# Side-chain changes in a nanobody designed against organomercurial lyase

A phenylalanine on a helix is the only aromatic residue in the site examined here on organomercurial lyase from Actinomycetes. The rest of the site mixes aliphatic, polar and charged side chains across strands and helices.

Target sequence: MQITVLTVPGCPNAPLARQRVTAALAGRHAEVDLVEVHDQAQAVEFGMTGSPTILLDGVDPLADEGAVPSVSCRLYRDEDGAVAGAPSVAALREALGGSGRPEQVAPGD

Starting nanobody (VHH) sequence: QGQLVESGGGLVQPGGSLRLSCADAGSILSSPIMAWYRQAPGKERELVARIIIIGYTEYADFVKGRFTISRDNAKSTLYLQMNSLKPEDTAMYYCARERRTWDEPYTYWGQGTRVTVSA

Predicted complex (target, then binder):
Amino acid sequence: MQITVLTVPGCPNAPLARQRVTAALAGRHAEVDLVEVHDQAQAVEFGMTGSPTILLDGVDPLADEGAVPSVSCRLYRDEDGAVAGAPSVAALREALGGSGRPEQVAPGD
Amino acid sequence: QGQLVESGGGLVQPGGSLRLSCADAGSILSSPIMAWYRQAPGKERELVARIIIIGYTEYADFVKGRFTISRDNAKSTLYLQMNSLKPEDTAMYYCARERRTWDEPYTYWGQGTRVTVSA
């Protein structure tokens, strides 16, 4: 599985996106690559609908209906209504869990 | 990760064409940033072309429309179509996988394929 994280340079929410993607993977194998998006033309070409955007195998699993390419900040709302600058771990797990299985872990870890 | 393996180099006359191929057995969809670089004897390795994600391309100024980078994700293959070749294009050509990660950016290189353009 390829995870691509699209951000503008210096995106203040990049650390949060890192934290939440890492947590959602829970040790599962995935290739994670970062792509900086410098202007609106690149946002169109790369499929960034606000920074950060997270693509799974080239597809944004959290795309809002009617979202347009943008270099602006993107806000995410979780199931409880809380707003943050990156998708919740739960949302990311749901997007990932349909395609991957949890790694087997020895009991007692 | 599998090794990048270039092919398609050879000897060609000025004005001729070659198509370089690069197989990446470890990257199915895959690395969002792939590139071709070249290195002439005694010179620094330099970018020729880059493809980002599916179709965003960048070319060095010296290419001037003569080369086209493309990728076939179904075959996990990167291509460089080289037309109107000139003697100054003589170099080793390298396929590259350019990775940007949170912790350790790096470029993974193939072993290269030689292109010689001479009368």
């Amino acid at each position: 599985m390829q995870i691509t994280v699209l951000t503008v340079p210096g995106c203040p929410n990049a650390p949060l996106a890192r934290q939440r993607v890492t947590a959602a993977l829970a040790g599962r194998h995935a290739e994670v690559d970062l792509v900086e998006v410098h202007d609106q033309a690149q946002a169109v070409e790369f499929g960034m609908t606000g920074s950060p955007t997270i693509l799974l195998d080239g597809v944004d699993p959290l795309a809002d209906e009617g979202a347009v390419p943008s270099v602006s900040c993107r806000l995410y709302r979780d199931e409880d209504g809380a707003v943050a600058g990156a998708p919740s771990v739960a949302a990311l797990r749901e997007a990932l869990g349909g395609s991957g299985r949890p790694e087997q872990v020895a009991p007692g870890d | 990760q599998g090794q990048l393996v270039e092919s398609g180099g050879g000897l060609v006359q000025p004005g001729g064409s070659l198509r370089l191929s690069c197989a990446d057995a470890g990257s199915i969809l895959s690395s969002p940033i792939m590139a071709w670089y070249r290195q002439a004897p005694g010179k620094e390795r330099e970018l020729v072309a880059r493809i980002i994600i599916i179709g965003y391309t960048e070319y060095a100024d010296f290419v001037k429309g003569r080369f086209t980078i493309s990728r076939d994700n179904a075959k996990s293959t990167l291509y460089l179509q080289m037309n109107s070749l000139k003697p100054e294009d003589t170099a080793m050509y390298y396929c590259a996988r350019e990775r940007r990660t949170w912790d350790e950016p790096y470029t993974y290189w193939g072993q290269g394929t030689r292109v010689t353009v001479s009368a």

All structures and outcomes below were computed from models of the interface, and none was measured. Each mutant was compared with the parent sequence, meaning the best design up to that point. Residues are numbered sequentially along each chain, without an antibody numbering scheme.

## Polar contacts of CDR2 and CDR3

Tyr56Arg, in CDR2, was predicted to weaken affinity for the target greatly. The tyrosine had hydrogen-bonded to target Gln42 and rested against Gln42, Glu45 and Phe46, whereas the mutant could not be placed reliably. A flat ring probably suited this helical surface better than a flexible, charged chain.

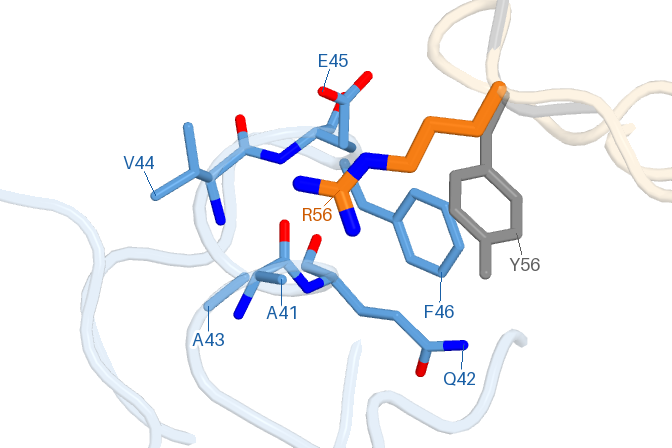
Tyr56Arg is laid onto the parent's pose, with the old side chain gray, the new one orange and target residues, including Gln42, Glu45 and Phe46, blue. In every panel, a dashed line is a polar contact in that particular model; a bond that most other predictions lack is treated as absent in the text.

As a variant of the parent sequence, Arg99Thr in CDR3 was a far weaker predicted binder. The arginine had formed salt bridges with target Glu31 and Asp33 and a hydrogen bond to the Val32 backbone. No dependable binding arrangement emerged with threonine, which lacks both the charge and the reach.

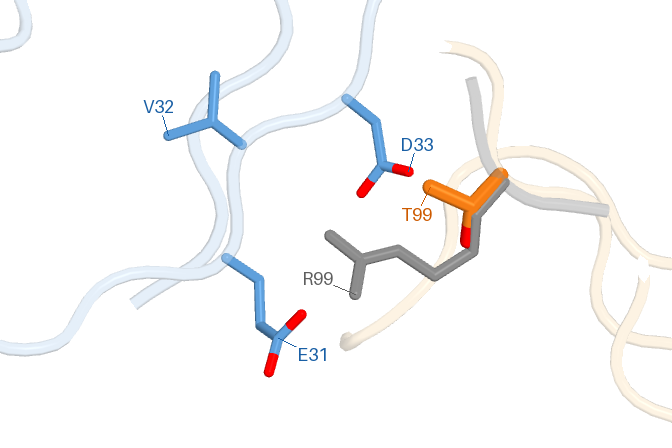
Arg99Thr is laid onto the parent's pose beside target Glu31, Val32 and Asp33.

The Gly55Ser mutant was expected to bind more avidly than the parent sequence. This CDR2 glycine had made no consistent contact, while serine hydrogen-bonded to target Glu45, a plausible source of the gain. The change was carried forward.

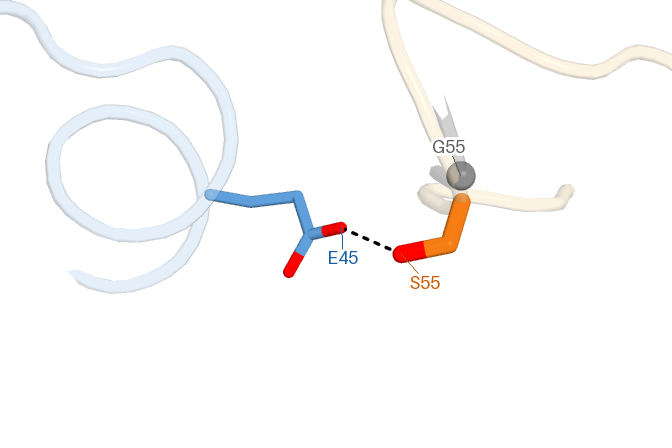
Gly55Ser is shown with target Glu45.

## Loop positions facing the strands and Phe46

Leu29Val, in CDR1, left predicted affinity essentially as it was and was not retained. Leucine had no stable contact with the target, and valine only grazed its Gln2 and Glu31, suggesting a peripheral position.

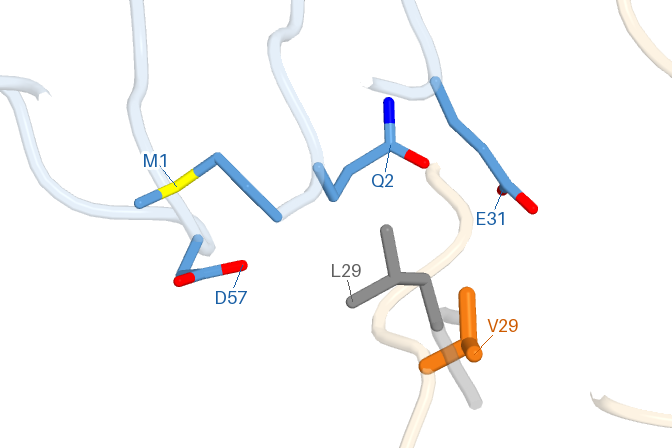
Leu29Val is shown near target Gln2 and Glu31.

Combining Ile53Leu in CDR2 with Arg100Met in CDR3 gave a stronger predicted binder. Leucine lay against target Phe46 as isoleucine had, and methionine kept the packing and backbone-to-backbone hydrogen bond with target Leu34. These unchanged contacts did not explain the gain, and neither change could be credited alone. Both entered the parent sequence.

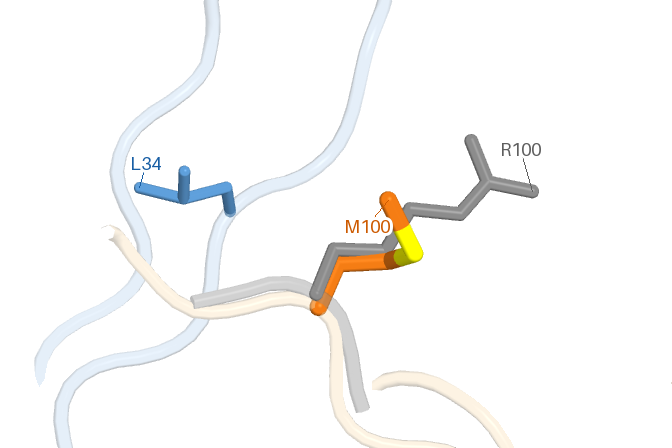
Arg100Met is shown with target Leu34.

The mutant carrying Pro32Lys in CDR1 and Ile52Val in CDR2 was expected to bind far less avidly. The proline had packed against target Asp33 and Val35, and the isoleucine against Phe46, but the mutant's placement was uncertain. Lost loop rigidity or reduced hydrophobic contact could have been responsible, and the two changes were not separated.

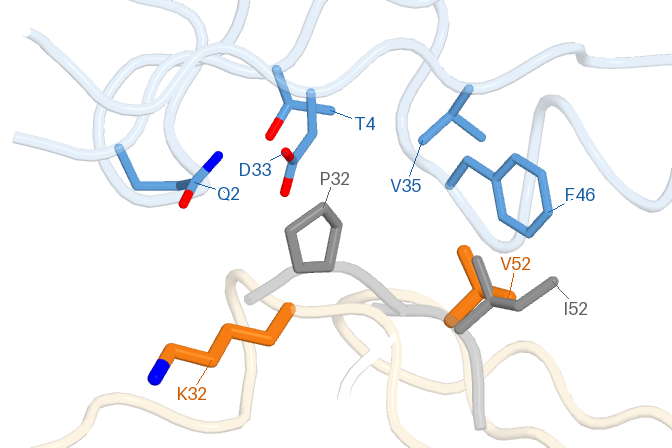
Pro32Lys and Ile52Val are shown with target Asp33, Val35 and Phe46.

Leu53Val sharply lowered predicted affinity. Both side chains touched target Phe46, so the contacts offered no clear explanation. The shorter valine may have fitted the ring less closely.

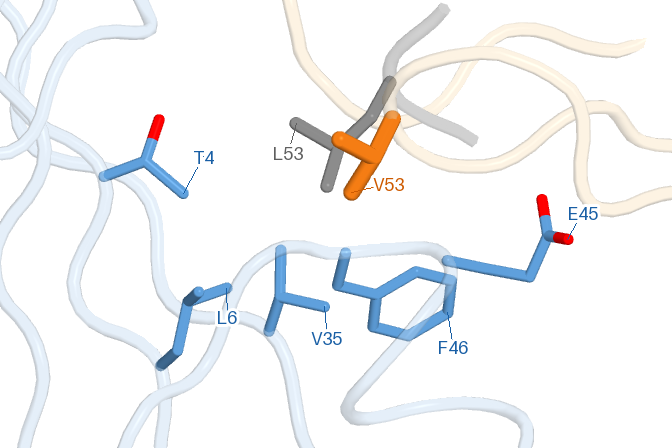
Leu53Val is shown near target Val35, Glu45 and Phe46.

Arg99Lys was modelled as a weaker binder than the parent sequence. Here arginine had a salt bridge to target Asp33 and a hydrogen bond to the Val32 backbone, while lysine paired with Glu31 and merely lay against Asp33. Positive charge alone apparently could not replace arginine's branched set of hydrogen-bond donors.

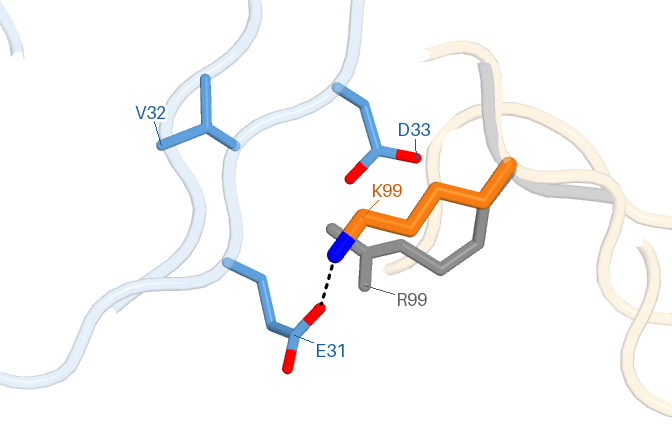
Arg99Lys is shown with target Glu31, Val32 and Asp33.

## The aromatic positions and CDR1

The mutant combining Tyr56His with Trp102Asp in CDR3 was predicted to bind much less avidly. Histidine kept the packing against target Gln42, Glu45 and Phe46, but hydrogen-bonded to Glu45 instead of Gln42. Tryptophan had covered target Val5, Arg18, Val21, Val32 and Leu34, whereas aspartate made only a salt bridge to Arg18. Uncovering that largely hydrophobic patch was a plausible cost, although neither change was tested alone.

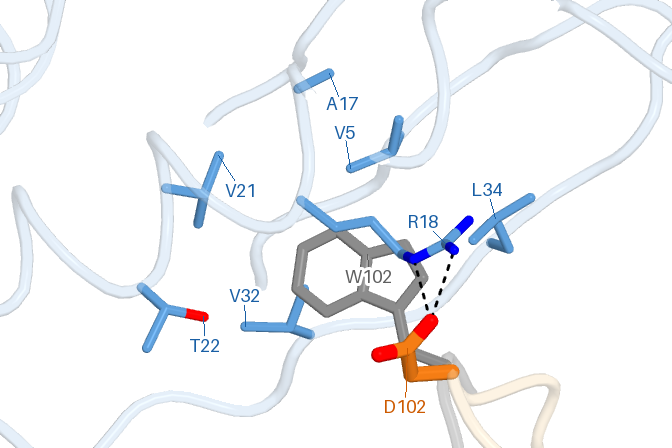
Trp102Asp is shown with target Val5, Arg18, Val21, Val32 and Leu34.

Ile33Asp, in CDR1, greatly reduced computed affinity. Isoleucine had only brushed target Leu34 and Val35, yet the mutant had no reliable position on the target. A carboxylate was probably poorly accommodated beside these nonpolar residues.

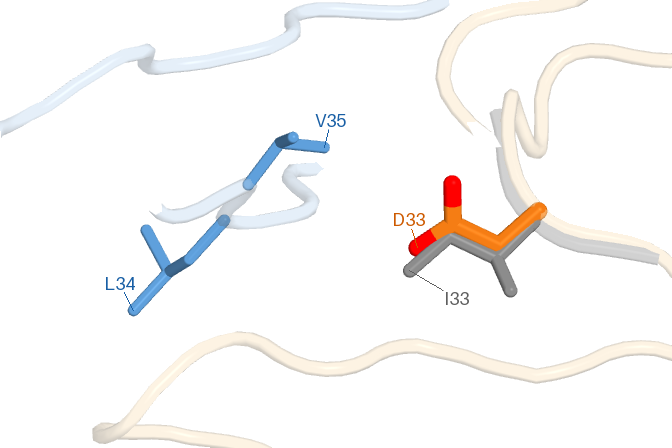
Ile33Asp is laid onto the parent's pose beside target Leu34 and Val35.

As a variant of the parent sequence, Ser31Gly in CDR1 was a stronger predicted binder, and it was carried forward. Serine and glycine both made only marginal contact with target Gln2, but binder Arg97 gained a hydrogen bond to that residue. Removing the side chain may have supplied the room or flexibility for this bond.

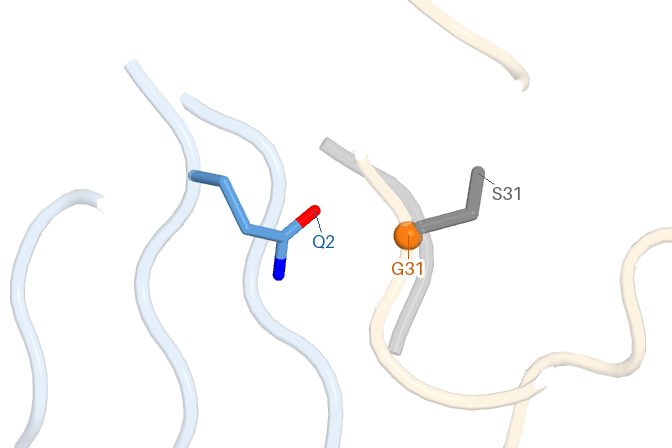
Ser31Gly is shown with target Gln2.

## CDR3 between the Arg18 helix and the acidic strand

The Trp102Ile mutant was expected to bind far less avidly than the parent sequence. Isoleucine kept contact with target Arg18 and Leu34 and reached Ala14 and Pro15, but lost Val5, Val21 and Val32. Binder Arg99 also gained a salt bridge to target Glu31. Hydrophobic character without the broad indole ring appeared insufficient.

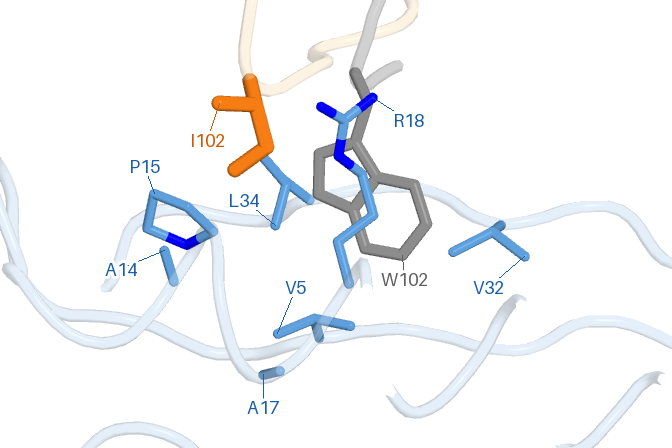
Trp102Ile is shown with target Ala14, Pro15, Arg18 and Leu34.

Trp102Ala together with Asp103Asn severely weakened predicted affinity. Of the tryptophan's contacts, alanine kept only a glancing one with target Arg18, and asparagine lost the aspartate's salt bridge to that residue. New contacts from binder Pro32 to target Gln2 and from binder Arg99 to target Glu31 did not compensate. The share due to each change remained unknown.

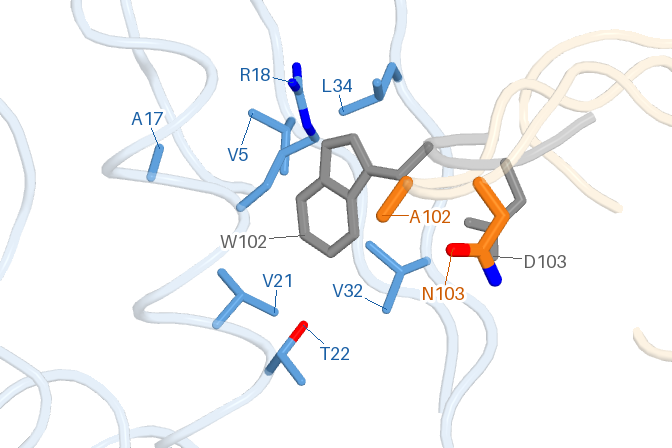
Trp102Ala and Asp103Asn are shown with target Val5, Arg18, Val21, Val32 and Leu34.

Arg99Asn was modelled as a much weaker binder. Asparagine hydrogen-bonded to target Asp33, but the salt bridge there and the bond to the Val32 backbone were gone. With the threonine and lysine results, this suggested that charge, length and hydrogen bonding all mattered at position 99.

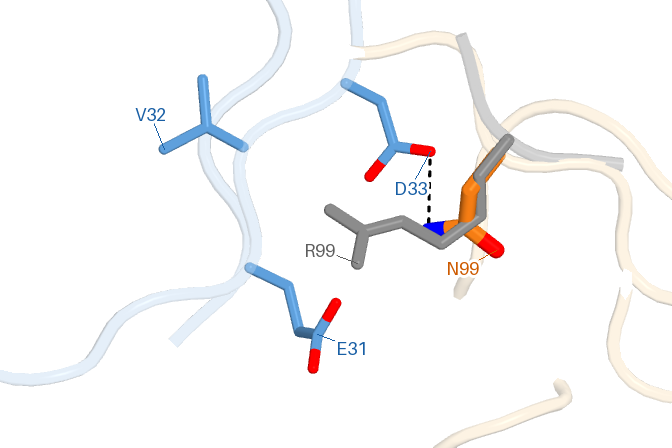
Arg99Asn is shown with target Glu31, Val32 and Asp33.

## CDR2 at the Phe46 helix

The Tyr56Arg mutant, now made from the updated parent sequence, was predicted to bind less avidly. Arginine lay against target Phe46 but lost the tyrosine's hydrogen bond to Gln42 and its packing with Gln42 and Glu45. It formed no salt bridge to Glu45 despite their opposite charges.

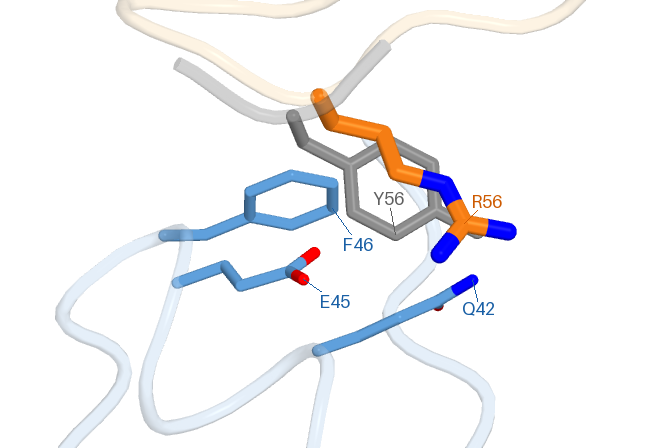
Tyr56Arg is shown with target Gln42, Glu45 and Phe46.

Leu53Val, also repeated in this background, lowered predicted affinity. Valine retained the contact with target Phe46 and added one with Val35. Touching more residues therefore did not ensure a gain, and leucine's shape may simply have fitted better.

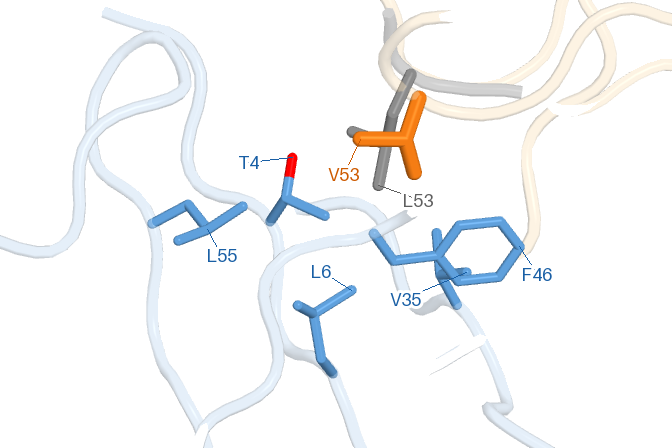
Leu53Val is shown with target Val35 and Phe46.

## Along the CDR3 loop

As a variant of the parent sequence, Met100Asn was predicted to be about equally effective, and methionine was kept. Asparagine preserved both the packing and the backbone hydrogen bond with target Leu34. Arginine had made the same contacts, suggesting that this position worked mainly through its backbone.

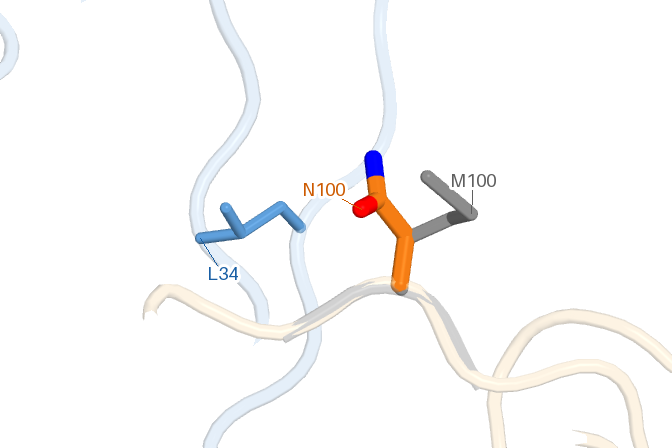
Met100Asn is shown with target Leu34.

The mutant carrying Arg97Gln and Thr101Ile was expected to bind less avidly. Glutamine lost the arginine's hydrogen bond to target Gln2 and its salt bridges with Glu31 and Asp33. Threonine had lightly touched target Val32 and Leu34, and isoleucine grazed only Val32. Elsewhere, binder Arg99 gained a salt bridge to target Glu31, binder Trp102 reached target Ala17, and binder Pro32 lost contact with target Thr4. The lost charge pairing offered a possible explanation, but the two changes were not isolated.

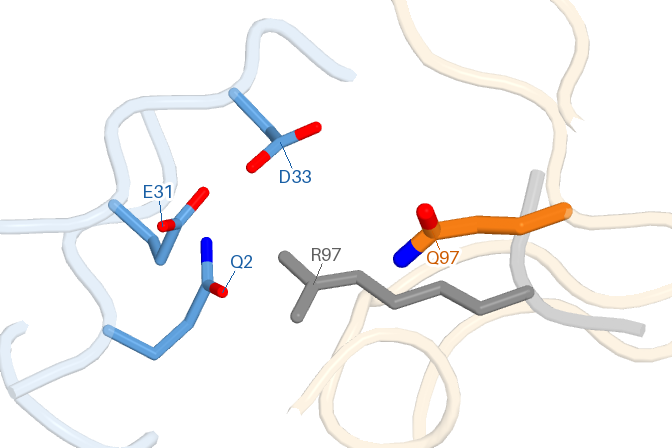
Arg97Gln is shown with target Gln2, Glu31 and Asp33.

Trp102Leu was predicted to weaken affinity greatly. Leucine rested only on target Arg18, giving up Val5, Val21, Val32 and Leu34. Added contacts from binder Arg99 to target Glu31 and from binder Met100 to target Glu36 did not offset this. Like isoleucine, leucine was probably too small to span the patch.

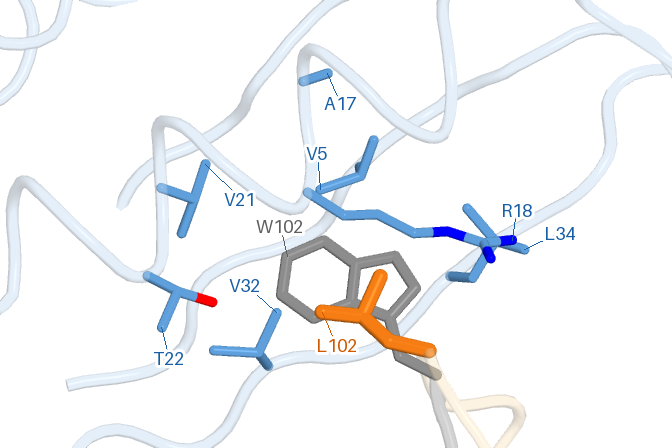
Trp102Leu is shown with target Val5, Arg18, Val21, Val32 and Leu34.

## The whole interface

The best design overall carried Ser31Gly, Ile53Leu, Gly55Ser and Arg100Met. It was predicted to bind far better than the starting nanobody, with moderate confidence in the modelled interface.

Final sequence: QGQLVESGGGLVQPGGSLRLSCADAGSILSGPIMAWYRQAPGKERELVARIILISYTEYADFVKGRFTISRDNAKSTLYLQMNSLKPEDTAMYYCARERMTWDEPYTYWGQGTRVTVSA

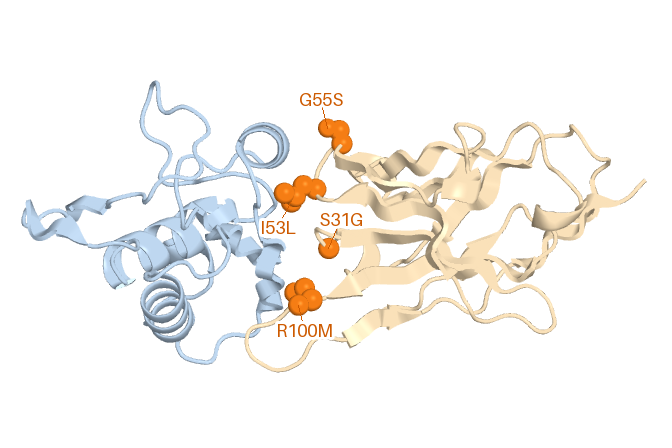
The final complex is shown with the target pale blue, the binder pale orange and the side chains that differ from the start as orange spheres.

The predictions favored a binder that engaged three neighboring surfaces. The hydrophobic patch around target Val5, Val21, Val32 and Leu34 called for the broad ring of binder Trp102, with Asp103 alongside to pair with target Arg18. The acidic strand bearing target Glu31 and Asp33 suited arginine at binder position 99, and probably at 97, while position 100 supplied a backbone hydrogen bond and tolerated different side chains. The helix bearing target Phe46 favored binder Tyr56 and bulky aliphatic residues, represented by Ile52 and Leu53.

Around these contacts, the predictions favored glycine at binder position 31 and serine at 55, although the serine's bond to target Glu45 was not among the final model's main contacts. They also supported keeping the nonpolar binder residues Pro32 and Ile33 beside target Val35. The changes they disfavored were smaller side chains at binder position 102, substitutes for Arg99 (even lysine), valine at 53, arginine at 56 and aspartate at 33.